The target is redox-active disulfide protein 2 from *Shewanella*, and the starting binder is an antibody Fv with a heavy chain (HC) and a light chain (LC), each numbered sequentially from its first residue.

Target: MLYLQGNNMKRVSVLGDCDKCKKTEEMFKDISEEMAVDLIVKKDTDPQSLVKFKVTKTPAVVIDGELVHSGSVPSRADIEEWLRD

Starting design: VH: EVQLQESGPSLVKPSQTLSLTCSVTGDSDTSGLWSWIRKFPGNKLEYMGYITYDGNIGYHPSLKSRISITRDTSKNQYYLQLNSVTTEDTATYYCARLALRYWGQGTSVTVSS VL: DIVLTQSPATLSVTPGDSVSLSCRASQSIYYRLHWYQQKSHESPRLLIKYETTLVSGIPSRFSGSGSGTDFTLSINSVETEDFGMYFCQQYLSNTRTFGGGTKLEIK

Backbone model:
């Protein structure tokens, strides 16, 4: 696996600008470091992203361009499962 | 609350193998990344390597030929083995957990004839 | 190898001063940088994780910022308990390299 410029890293976007969104972003960062999984996490506050992914309730989670979760802070177990593959 | 304690010899002769144990209390073995770090005379820190809860290992490139990090989950213990030590390995050794949030108190190791 | 260069090596200040400590990475490490404090005879303490996130229990006078290669730890109104060593640490590579440290000392 190459660790250059994130070419092979998973990309996680947490959609929304709320306290639960900040918590979700931090959980991804914490859990990925604990699992030694390479990923880049960002909070995406652009309203157009909500429209693009048809999100009506934040926080929402987009992994490598696919919406996998919305409407709540995900569980630790959900995050671990998403990061395993 | 998590408590970490390093144990092992305080004096090791050159060319020998340094073996240290990190004993952990107040935590189950369900998650986390376990690290070994050392501090040299002169206040320089070196991240030596890690082992994850599912056994993935990463080592500092300068040490990878001589270092081994292992664990015994039934004893909640983590181990550092450093082969072929020289006086340049004299340092305080720390174990740490959860993105280096929880640190042991450190154990001082001198490599000397 | 990712090299972290911390400057200045030593910073002498009077309590109440505000200070900034620099950490520069040899390549972009995104937000993957932590800041630690180590006082004499103590284990290191995590202050800031992920470039900007203040760890629970750390005073709000500490803050972090950065741009992927250039990172700053700021202490607003230094208190006497703040003197000691400060280290940055990156975790983009598997080795998780530390910087050389900045000593914050009383003038």
């Amino acid at each position: 696996m190459l660790y250059l410029q994130g070419n092979n890293m998973k990309r996680v976007s947490v959609l929304g600008d709320c306290d639960k969104c900040k918590k979700t972003e931090e959980m991804f960062k914490d859990i990925s470091e604990e699992m030694a999984v390479d990923l880049i996490v960002k909070k995406d506050t652009d309203p157009q992203s909500l429209v693009k992914f048809k999100v009506t309730k934040t926080p929402a989670v987009v992994i490598d361009g696919e919406l996998v979760h919305s409407g709540s802070v995900p569980s630790r177990a959900d995050i671990e499962e998403w990061l395993r593959d | 609350e998590v408590q970490l304690q390093e144990s092992g010899p305080s004096l090791v002769k050159p060319s020998q193998t340094l073996s240290l144990t990190c004993s952990v209390t107040g935590d189950s073995d369900t998650s986390g990344l376990w690290s070994w770090i050392r501090k040299f005379p002169g206040n320089k820190l070196e991240y030596m390597g890690y082992i994850t809860y599912d056994g993935n290992i990463g080592y500092h490139p300068s040490l990878k030929s001589r270092i081994s990090i292992t664990r015994d989950t039934s004893k909640n213990q983590y181990y550092l083995q450093l082969n072929s030590v020289t006086t340049e390995d004299t340092a305080t050794y720390y174990c740490a957990r959860l993105a280096l949030r929880y640190w042991g108190q450190g154990t001082s190791v001198t490599v000397s004839s | 190898d990712i090299v972290l260069t911390q400057s200045p090596a030593t910073l002498s200040v009077t309590p109440g001063d505000s200070v900034s400590l620099s950490c520069r990475a040899s390549q972009s490490i995104y937000y993957r940088l932590h800041w630690y404090q180590q006082k004499s005879h103590e284990s290191p303490r995590l202050l800031i994780k992920y470039e900007t996130t203040l760890v629970s229990g750390i005073p709000s006078r500490f803050s972090g910022s950065g741009s992927g290669t250039d990172f700053t730890l700021s202490i607003n109104s230094v208190e006497t308990e703040d003197f000691g060593m400060y280290f940055c640490q990156q975790y983009l590579s598997n080795t998780r390299t530390f910087g050389g440290g900045t000593k914050l000392e009383i003038k």

Every structure and every binding outcome here is computed, not measured, so experiments could disagree with them.

## Trial 1: HC L33V + HC N56S + LC K49I + LC Y91W

It is the HC L33V + HC N56S + LC K49I + LC Y91W variant whose binding to the target is assessed here, and that binding is predicted to be far weaker than that of the baseline, which stays as it is. In the baseline, HC Leu33 (CDR-H1) sits against the target's Glu34 and Ala36, LC Lys49 (framework) forms salt bridges with Glu26 and Asp30, and LC Tyr91 (CDR-L3) lies on Glu33. HC Asn56 has no steady contact. The variant's modelled pose is too uncertain to read new contacts from. One likely factor is that isoleucine carries no charge to offer those two acids.

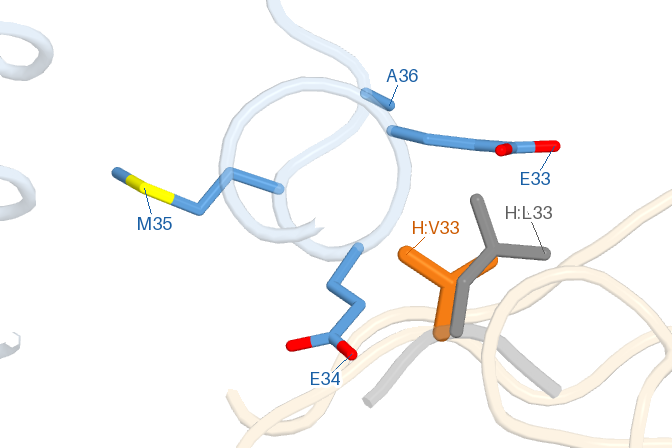
HC L33V, old side chain gray and new one orange, laid onto the earlier design's pose beside the target's Glu33, Glu34, Met35 and Ala36 in blue. The close-ups each come from a single predicted structure, whose polar contacts are dashed; the discussion ignores those that don't recur across predictions.

## Trial 2: HC S31T + LC Y30K + LC Y31L + LC Y91F

The predicted binding call for HC S31T + LC Y30K + LC Y31L + LC Y91F against the target is a loss, and a large one; the baseline is unchanged. LC Tyr30 and Tyr31 (both CDR-L1) meet the target's strand region: Tyr30 rests on Ile40, while Tyr31 covers Lys29, Ile40 and Val41 and its side chain hydrogen-bonds to the backbone of Leu39 and Val41. Again the new pose can't be trusted in detail. Leucine at 31 can't make those hydrogen bonds, which probably contributes.

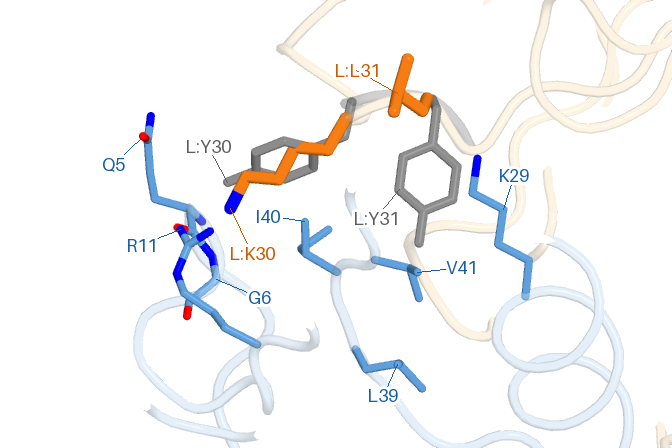
LC Y31L and LC Y30K laid onto the earlier design's pose, near the target's Lys29, Leu39, Ile40 and Val41.

## Trial 3: HC A99P + LC S93N

As a result of HC A99P + LC S93N, affinity toward the target is predicted to be gained, and this variant becomes the baseline. HC Pro99 (CDR-H3) keeps alanine's contact with the target's Glu33. In CDR-L3, the backbones of LC Asn93 and its neighbor Asn94 now hydrogen-bond to Asp38. In exchange, HC Leu98 loses its packing on Glu34, and LC Arg96 its salt bridge with Glu33. The new polar contacts may outweigh the losses, but the two swaps can't be separated.

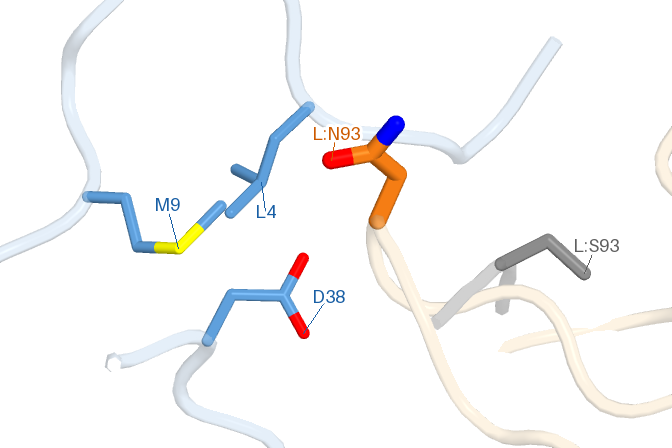
LC S93N near the target's Leu4, Met9 and Asp38.

## Trial 4: HC D54L + HC L98I + LC T95P

One would expect the HC D54L + HC L98I + LC T95P variant, compared with the baseline, to bind the target more tightly, so it takes over as the baseline. HC Leu54 (CDR-H2) now covers the target's Met35, which Asp54 did not touch. Next to it, HC Tyr53 gains packing on Glu34 and hydrogen bonds to Arg76 and Glu80. HC Ile98 makes the same light contacts as leucine, and LC Pro95 makes none. The backbone hydrogen bonds to Asp38 from the previous trial disappear. A greasy residue facing Met35 plausibly helps, though the swaps came together.

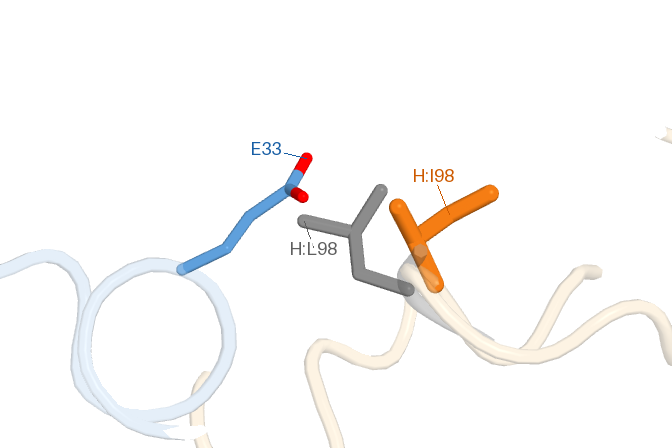
HC L98I beside the target's Glu33.

## Trial 5: HC S31G + HC P99L + LC Y50M + LC R96Y

It is the HC S31G + HC P99L + LC Y50M + LC R96Y variant whose binding to the target is assessed here, and that binding is predicted to be far weaker than that of the baseline, which stands. LC Tyr50 (CDR-L2) normally packs on the target's Lys29 and Asp30 and hydrogen-bonds to both, LC Arg96 holds a salt bridge with Glu33, and HC Pro99 touches Asp30, Glu33 and Glu34. The variant's pose is unreliable, but methionine and tyrosine can't replace arginine's charge or tyrosine's hydroxyl group respectively at 96 and 50, a probable part of the loss.

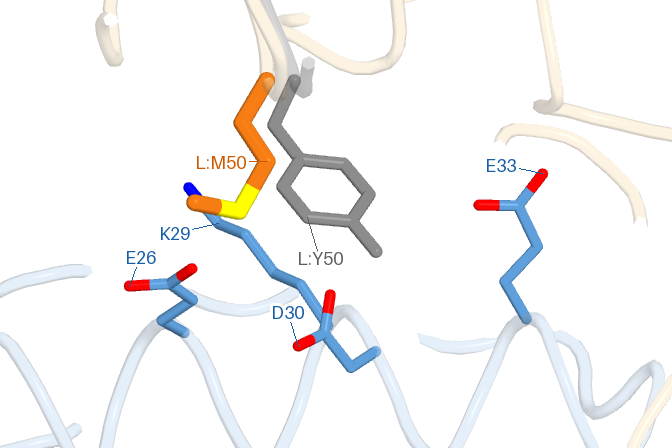
LC Y50M laid onto the earlier design's pose, among the target's Glu26, Lys29, Asp30 and Glu33.

## Trial 6: HC Y53L + HC L54D

The predicted binding call for HC Y53L + HC L54D against the target is a loss, so the baseline stays. HC Tyr53 had packed on the target's Glu34 and Met35 and hydrogen-bonded to Arg76 and Glu80; Leu53 keeps no steady contact. HC Asp54 gives up leucine's place on Met35 for a glancing touch on Arg84. Leucine has no polar group for Arg76 and Glu80, and aspartate is a poor match for Met35, which together may explain the drop.

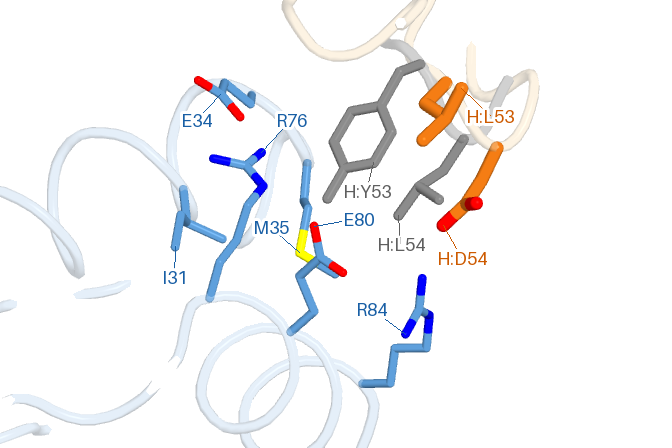
HC Y53L and HC L54D near the target's Glu34, Met35, Arg76, Glu80 and Arg84.

## Trial 7: HC R101S + LC T52N + LC Y91V + LC N94M

As a result of HC R101S + LC T52N + LC Y91V + LC N94M, affinity toward the target is predicted to be gained, and the variant becomes the baseline. Only LC 91 had touched the target, and valine there just grazes Glu33 where tyrosine packed on it. LC Tyr50 now packs on Glu33 and hydrogen-bonds to it, while losing its bond to the backbone of Asp30. LC Arg32 gives up a salt bridge with Asp38. The smaller valine may leave Tyr50 more room at Glu33, but no swap is tested alone.

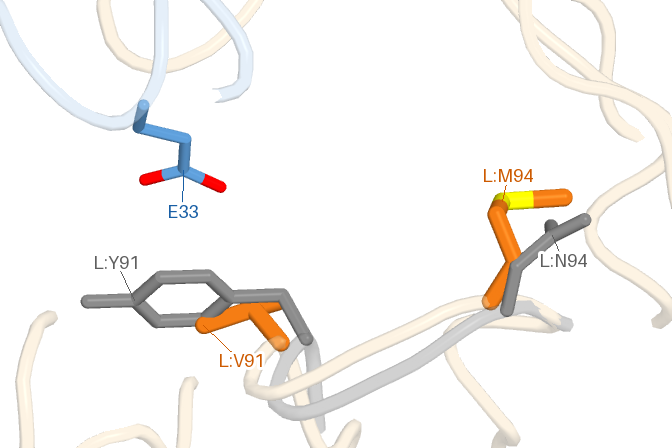
LC Y91V and LC N94M near the target's Glu33.

## Trial 8: HC G32I + HC P99G + LC Y31V

One would expect the HC G32I + HC P99G + LC Y31V variant, compared with the baseline, to bind the target far more weakly, by prediction; the baseline holds. HC Gly32 only brushes the target's Glu34, but HC Pro99 packs on Asp30 and Glu34, and LC Tyr31 keeps its broad contact with Lys29, Ile40 and Val41. No dependable pose emerges for the variant. Valine is smaller than tyrosine and lacks its hydroxyl, so lost strand contacts are a reasonable suspect.

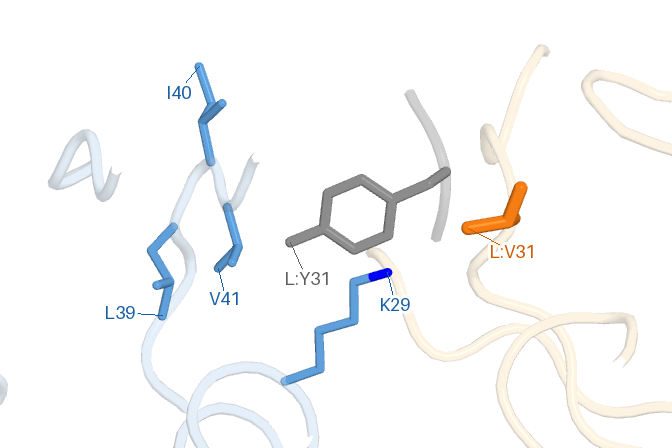
LC Y31V near the target's Lys29, Leu39, Ile40 and Val41.

## Trial 9: HC S31Q + HC G32K + HC P99K + LC Y30N

It is the HC S31Q + HC G32K + HC P99K + LC Y30N variant whose binding to the target is assessed here, and that binding is predicted to be far weaker than that of the baseline, which is kept. Yet contacts appear: HC Gln31 hydrogen-bonds to the target's Arg76, HC Lys32 pairs with Glu34, and HC Lys99 pairs with Asp30. LC Asn30 still rests on Ile40. Against that, HC Tyr53 loses its hydrogen bond to Arg76 and HC Thr52 its packing on Met35. Lys32 also sits near Arg76, and that repulsion may hurt, but the contacts don't fully explain so large a fall.

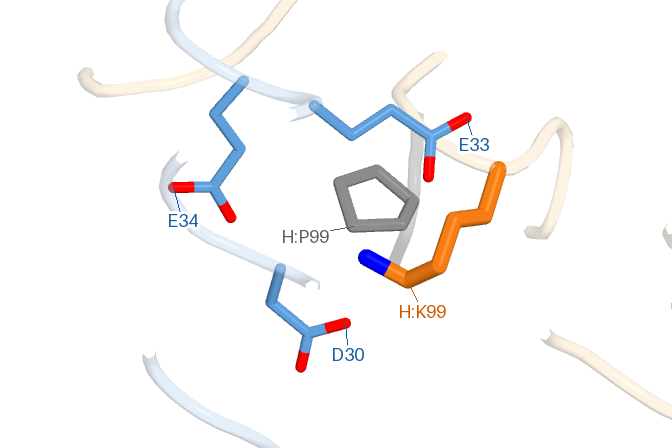
HC P99K beside the target's Asp30, Glu33 and Glu34.

## Trial 10: HC P99A + HC S101R

The predicted binding call for HC P99A + HC S101R against the target is a loss, again a large one, and the baseline remains. HC Pro99 had packed on the target's Asp30 and Glu34, while Ala99 makes no steady contact. Residue 101 touches nothing as serine or as arginine. The smaller alanine is therefore the likelier cause, though the pair was not split.

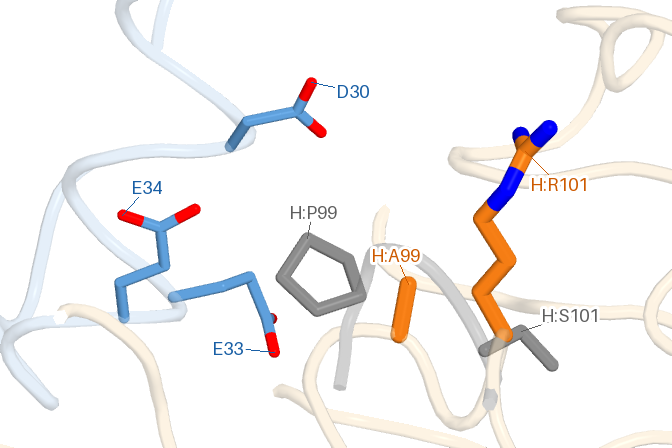
HC P99A and HC S101R near the target's Asp30, Glu33 and Glu34.

## Trial 11: HC I98R + LC R32F

As a result of HC I98R + LC R32F, affinity toward the target is predicted to be lost by a wide margin, leaving the baseline in place. HC Arg98 (CDR-H3) gains a salt bridge with the target's Glu33. LC Phe32 (CDR-L1) trades arginine's hydrogen bond to the backbone of Leu39 for packing on Ile40. Nearby, LC Tyr50 loses its packing on Glu33 and its hydrogen bond to Asp30, and LC Tyr31 comes off Val41. The bulkier Arg98 may crowd Tyr50 at Glu33.

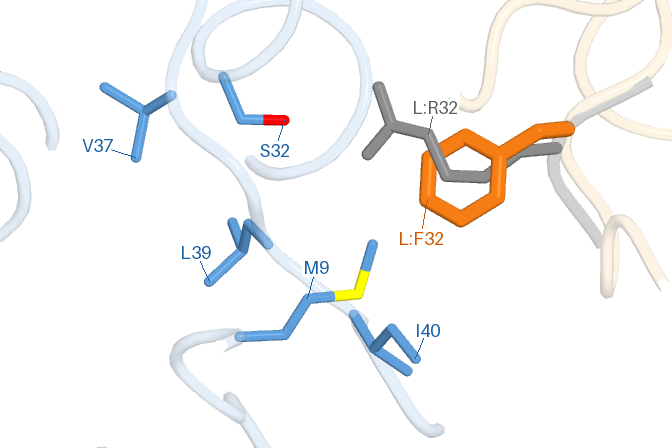
LC R32F near the target's Met9, Ser32, Val37, Leu39 and Ile40.

## Trial 12: HC Y53L + LC Y31R

One would expect the HC Y53L + LC Y31R variant, compared with the baseline, to bind the target far more weakly, on the model's evidence, so the baseline stands. Both tyrosines are well placed: HC Tyr53 on the target's Glu34, Met35 and Glu80 with hydrogen bonds to Arg76 and Glu80, LC Tyr31 over Lys29, Ile40 and Val41. The new pose is too doubtful to interpret. Arginine at LC 31 would bring positive charge toward Lys29, a plausible penalty.

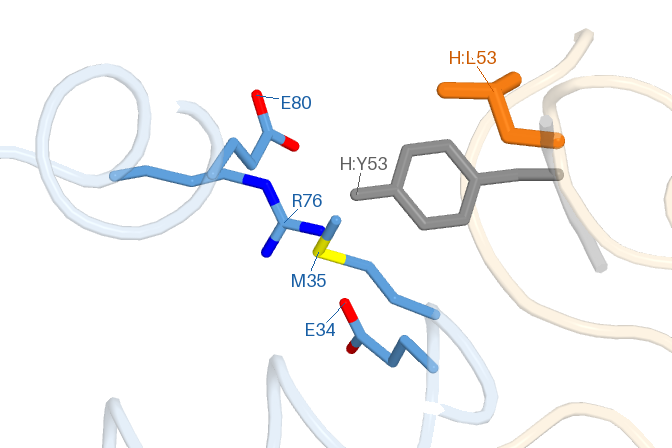
HC Y53L laid onto the earlier design's pose, near the target's Glu34, Met35, Arg76 and Glu80.

## Trial 13: HC S31G + HC G32N + LC Y31E

It is the HC S31G + HC G32N + LC Y31E variant whose binding to the target is assessed here, and that binding is predicted to be far weaker than that of the baseline, which carries on. LC Glu31 forms a salt bridge with the target's Lys29 but loses tyrosine's contacts with Leu39, Ile40 and Val41. The two HC residues still make only light contact, and HC Tyr53 loses its hydrogen bond to Arg76. One charge pair probably can't repay the lost strand contacts.

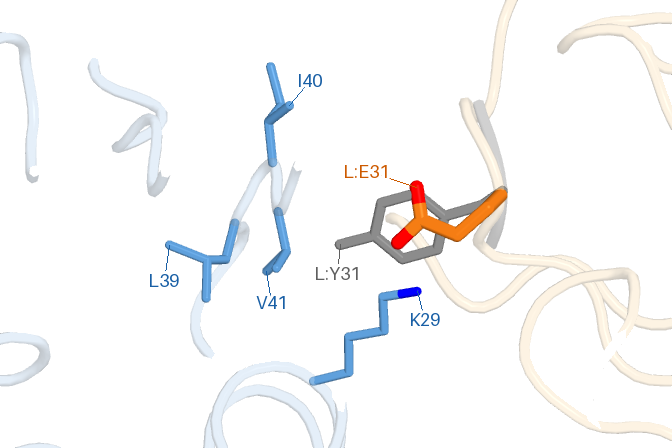
LC Y31E near the target's Lys29, Leu39, Ile40 and Val41.

## Trial 14: HC I98D + HC P99A + LC R32L

The predicted binding call for HC I98D + HC P99A + LC R32L against the target is a loss, and a large one, with no change of baseline. HC Asp98 ends up near the target's Glu34, HC Ala99 only skims Glu33, and LC Leu32 loses the hydrogen bond to Leu39's backbone. LC Lys49 also lets go of Glu26. Repulsion between Asp98 and Glu34 is a likely contributor.

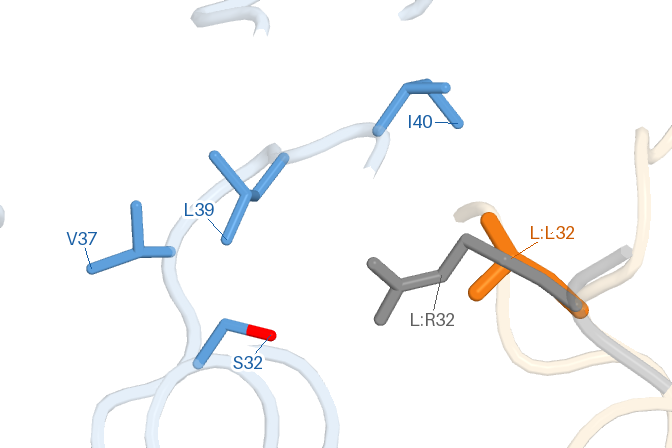
LC R32L near the target's Ser32, Val37, Leu39 and Ile40.

## Trial 15: HC T52S + HC P99Y + LC Y50R + LC R96I

As a result of HC T52S + HC P99Y + LC Y50R + LC R96I, affinity toward the target is predicted to be lost, again heavily, and the baseline stays. LC Arg50 reaches salt bridges with the target's Glu26, Asp30 and Glu33. But LC Ile96 drops its own salt bridge with Glu33, LC Lys49 loses Glu26, HC Ser52 leaves Met35, and HC Tyr99 packs on Glu33 instead of Asp30 and Glu34. Arg50 may simply displace Lys49, since both are positive and seek the same acids.

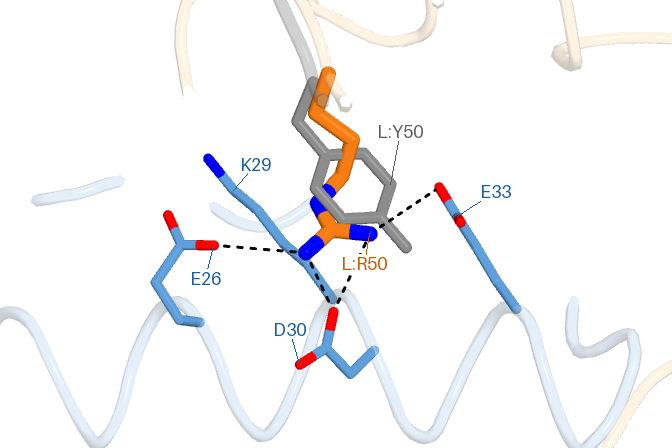
LC Y50R among the target's Glu26, Lys29, Asp30 and Glu33.

## Trial 16: HC I98S + LC R32A + LC E51A

One would expect the HC I98S + LC R32A + LC E51A variant, compared with the baseline, to bind the target about as tightly, by prediction, so the baseline is retained. HC Ser98 replaces isoleucine's packing on the target's Glu33 with a hydrogen bond. LC Ala32 loses the bond to Leu39's backbone, and LC 51 touches nothing either way. HC Pro99 and LC Arg96 gain packing on Glu33 as LC Tyr50 loses it. Small gains and losses seem to cancel.

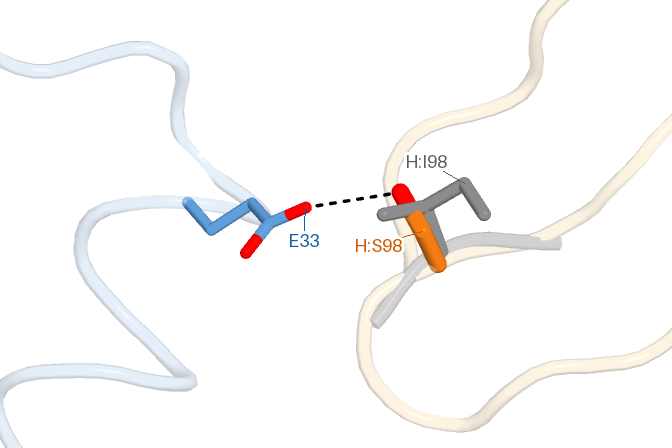
HC I98S beside the target's Glu33.

## The final design

The best design is the one from trial 7, predicted to bind far more strongly than the start.

Final design: VH: EVQLQESGPSLVKPSQTLSLTCSVTGDSDTSGLWSWIRKFPGNKLEYMGYITYLGNIGYHPSLKSRISITRDTSKNQYYLQLNSVTTEDTATYYCARIPLSYWGQGTSVTVSS VL: DIVLTQSPATLSVTPGDSVSLSCRASQSIYYRLHWYQQKSHESPRLLIKYENTLVSGIPSRFSGSGSGTDFTLSINSVETEDFGMYFCQQVLNMPRTFGGGTKLEIK

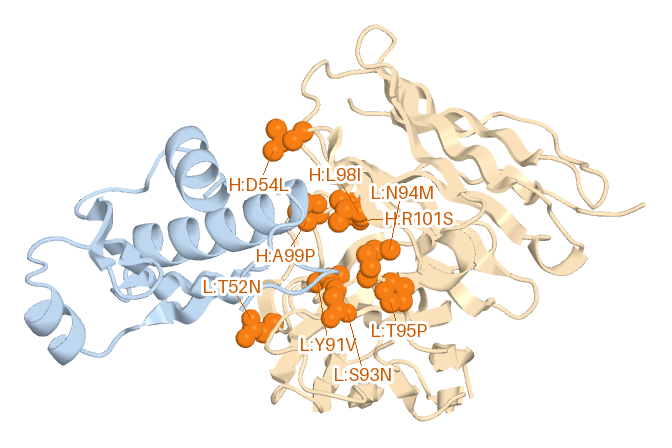
The whole final complex, target pale blue and binder pale orange, with side chains that differ from the start as orange spheres.

## What this target wants from a binder

The predictions favor a binder that answers two surfaces: an acidic helical face (Glu26, Asp30, Glu33, Glu34) and a strand stretch (Leu39 to Val41). Most swaps came in groups, so these lessons are leanings.

For the strands, LC 31 wants tyrosine, which combines an aromatic face with a hydrogen-bonding group. Leucine, valine, arginine and glutamate all appear in variants with large predicted losses. For the acids, the predictions favor keeping LC Lys49, LC Arg96 and the polar, aromatic LC Tyr50; even arginine at 50 comes with a large loss.

On the heavy chain, Tyr53 suits the mixed patch of Glu34, Met35, Arg76 and Glu80, and Leu54 suits Met35. Proline looks best at 99: leucine, glycine, lysine, alanine and tyrosine all sit in much weaker variants. Position 98 is more forgiving, with isoleucine and serine both acceptable, but arginine and aspartate accompany losses. LC 32 may tolerate alanine, so its hydrogen bond looks dispensable.

Avoid negative charge facing the acidic helices, and don't assume that a new salt bridge pays for itself: several variants gain one and are still predicted to bind far more weakly.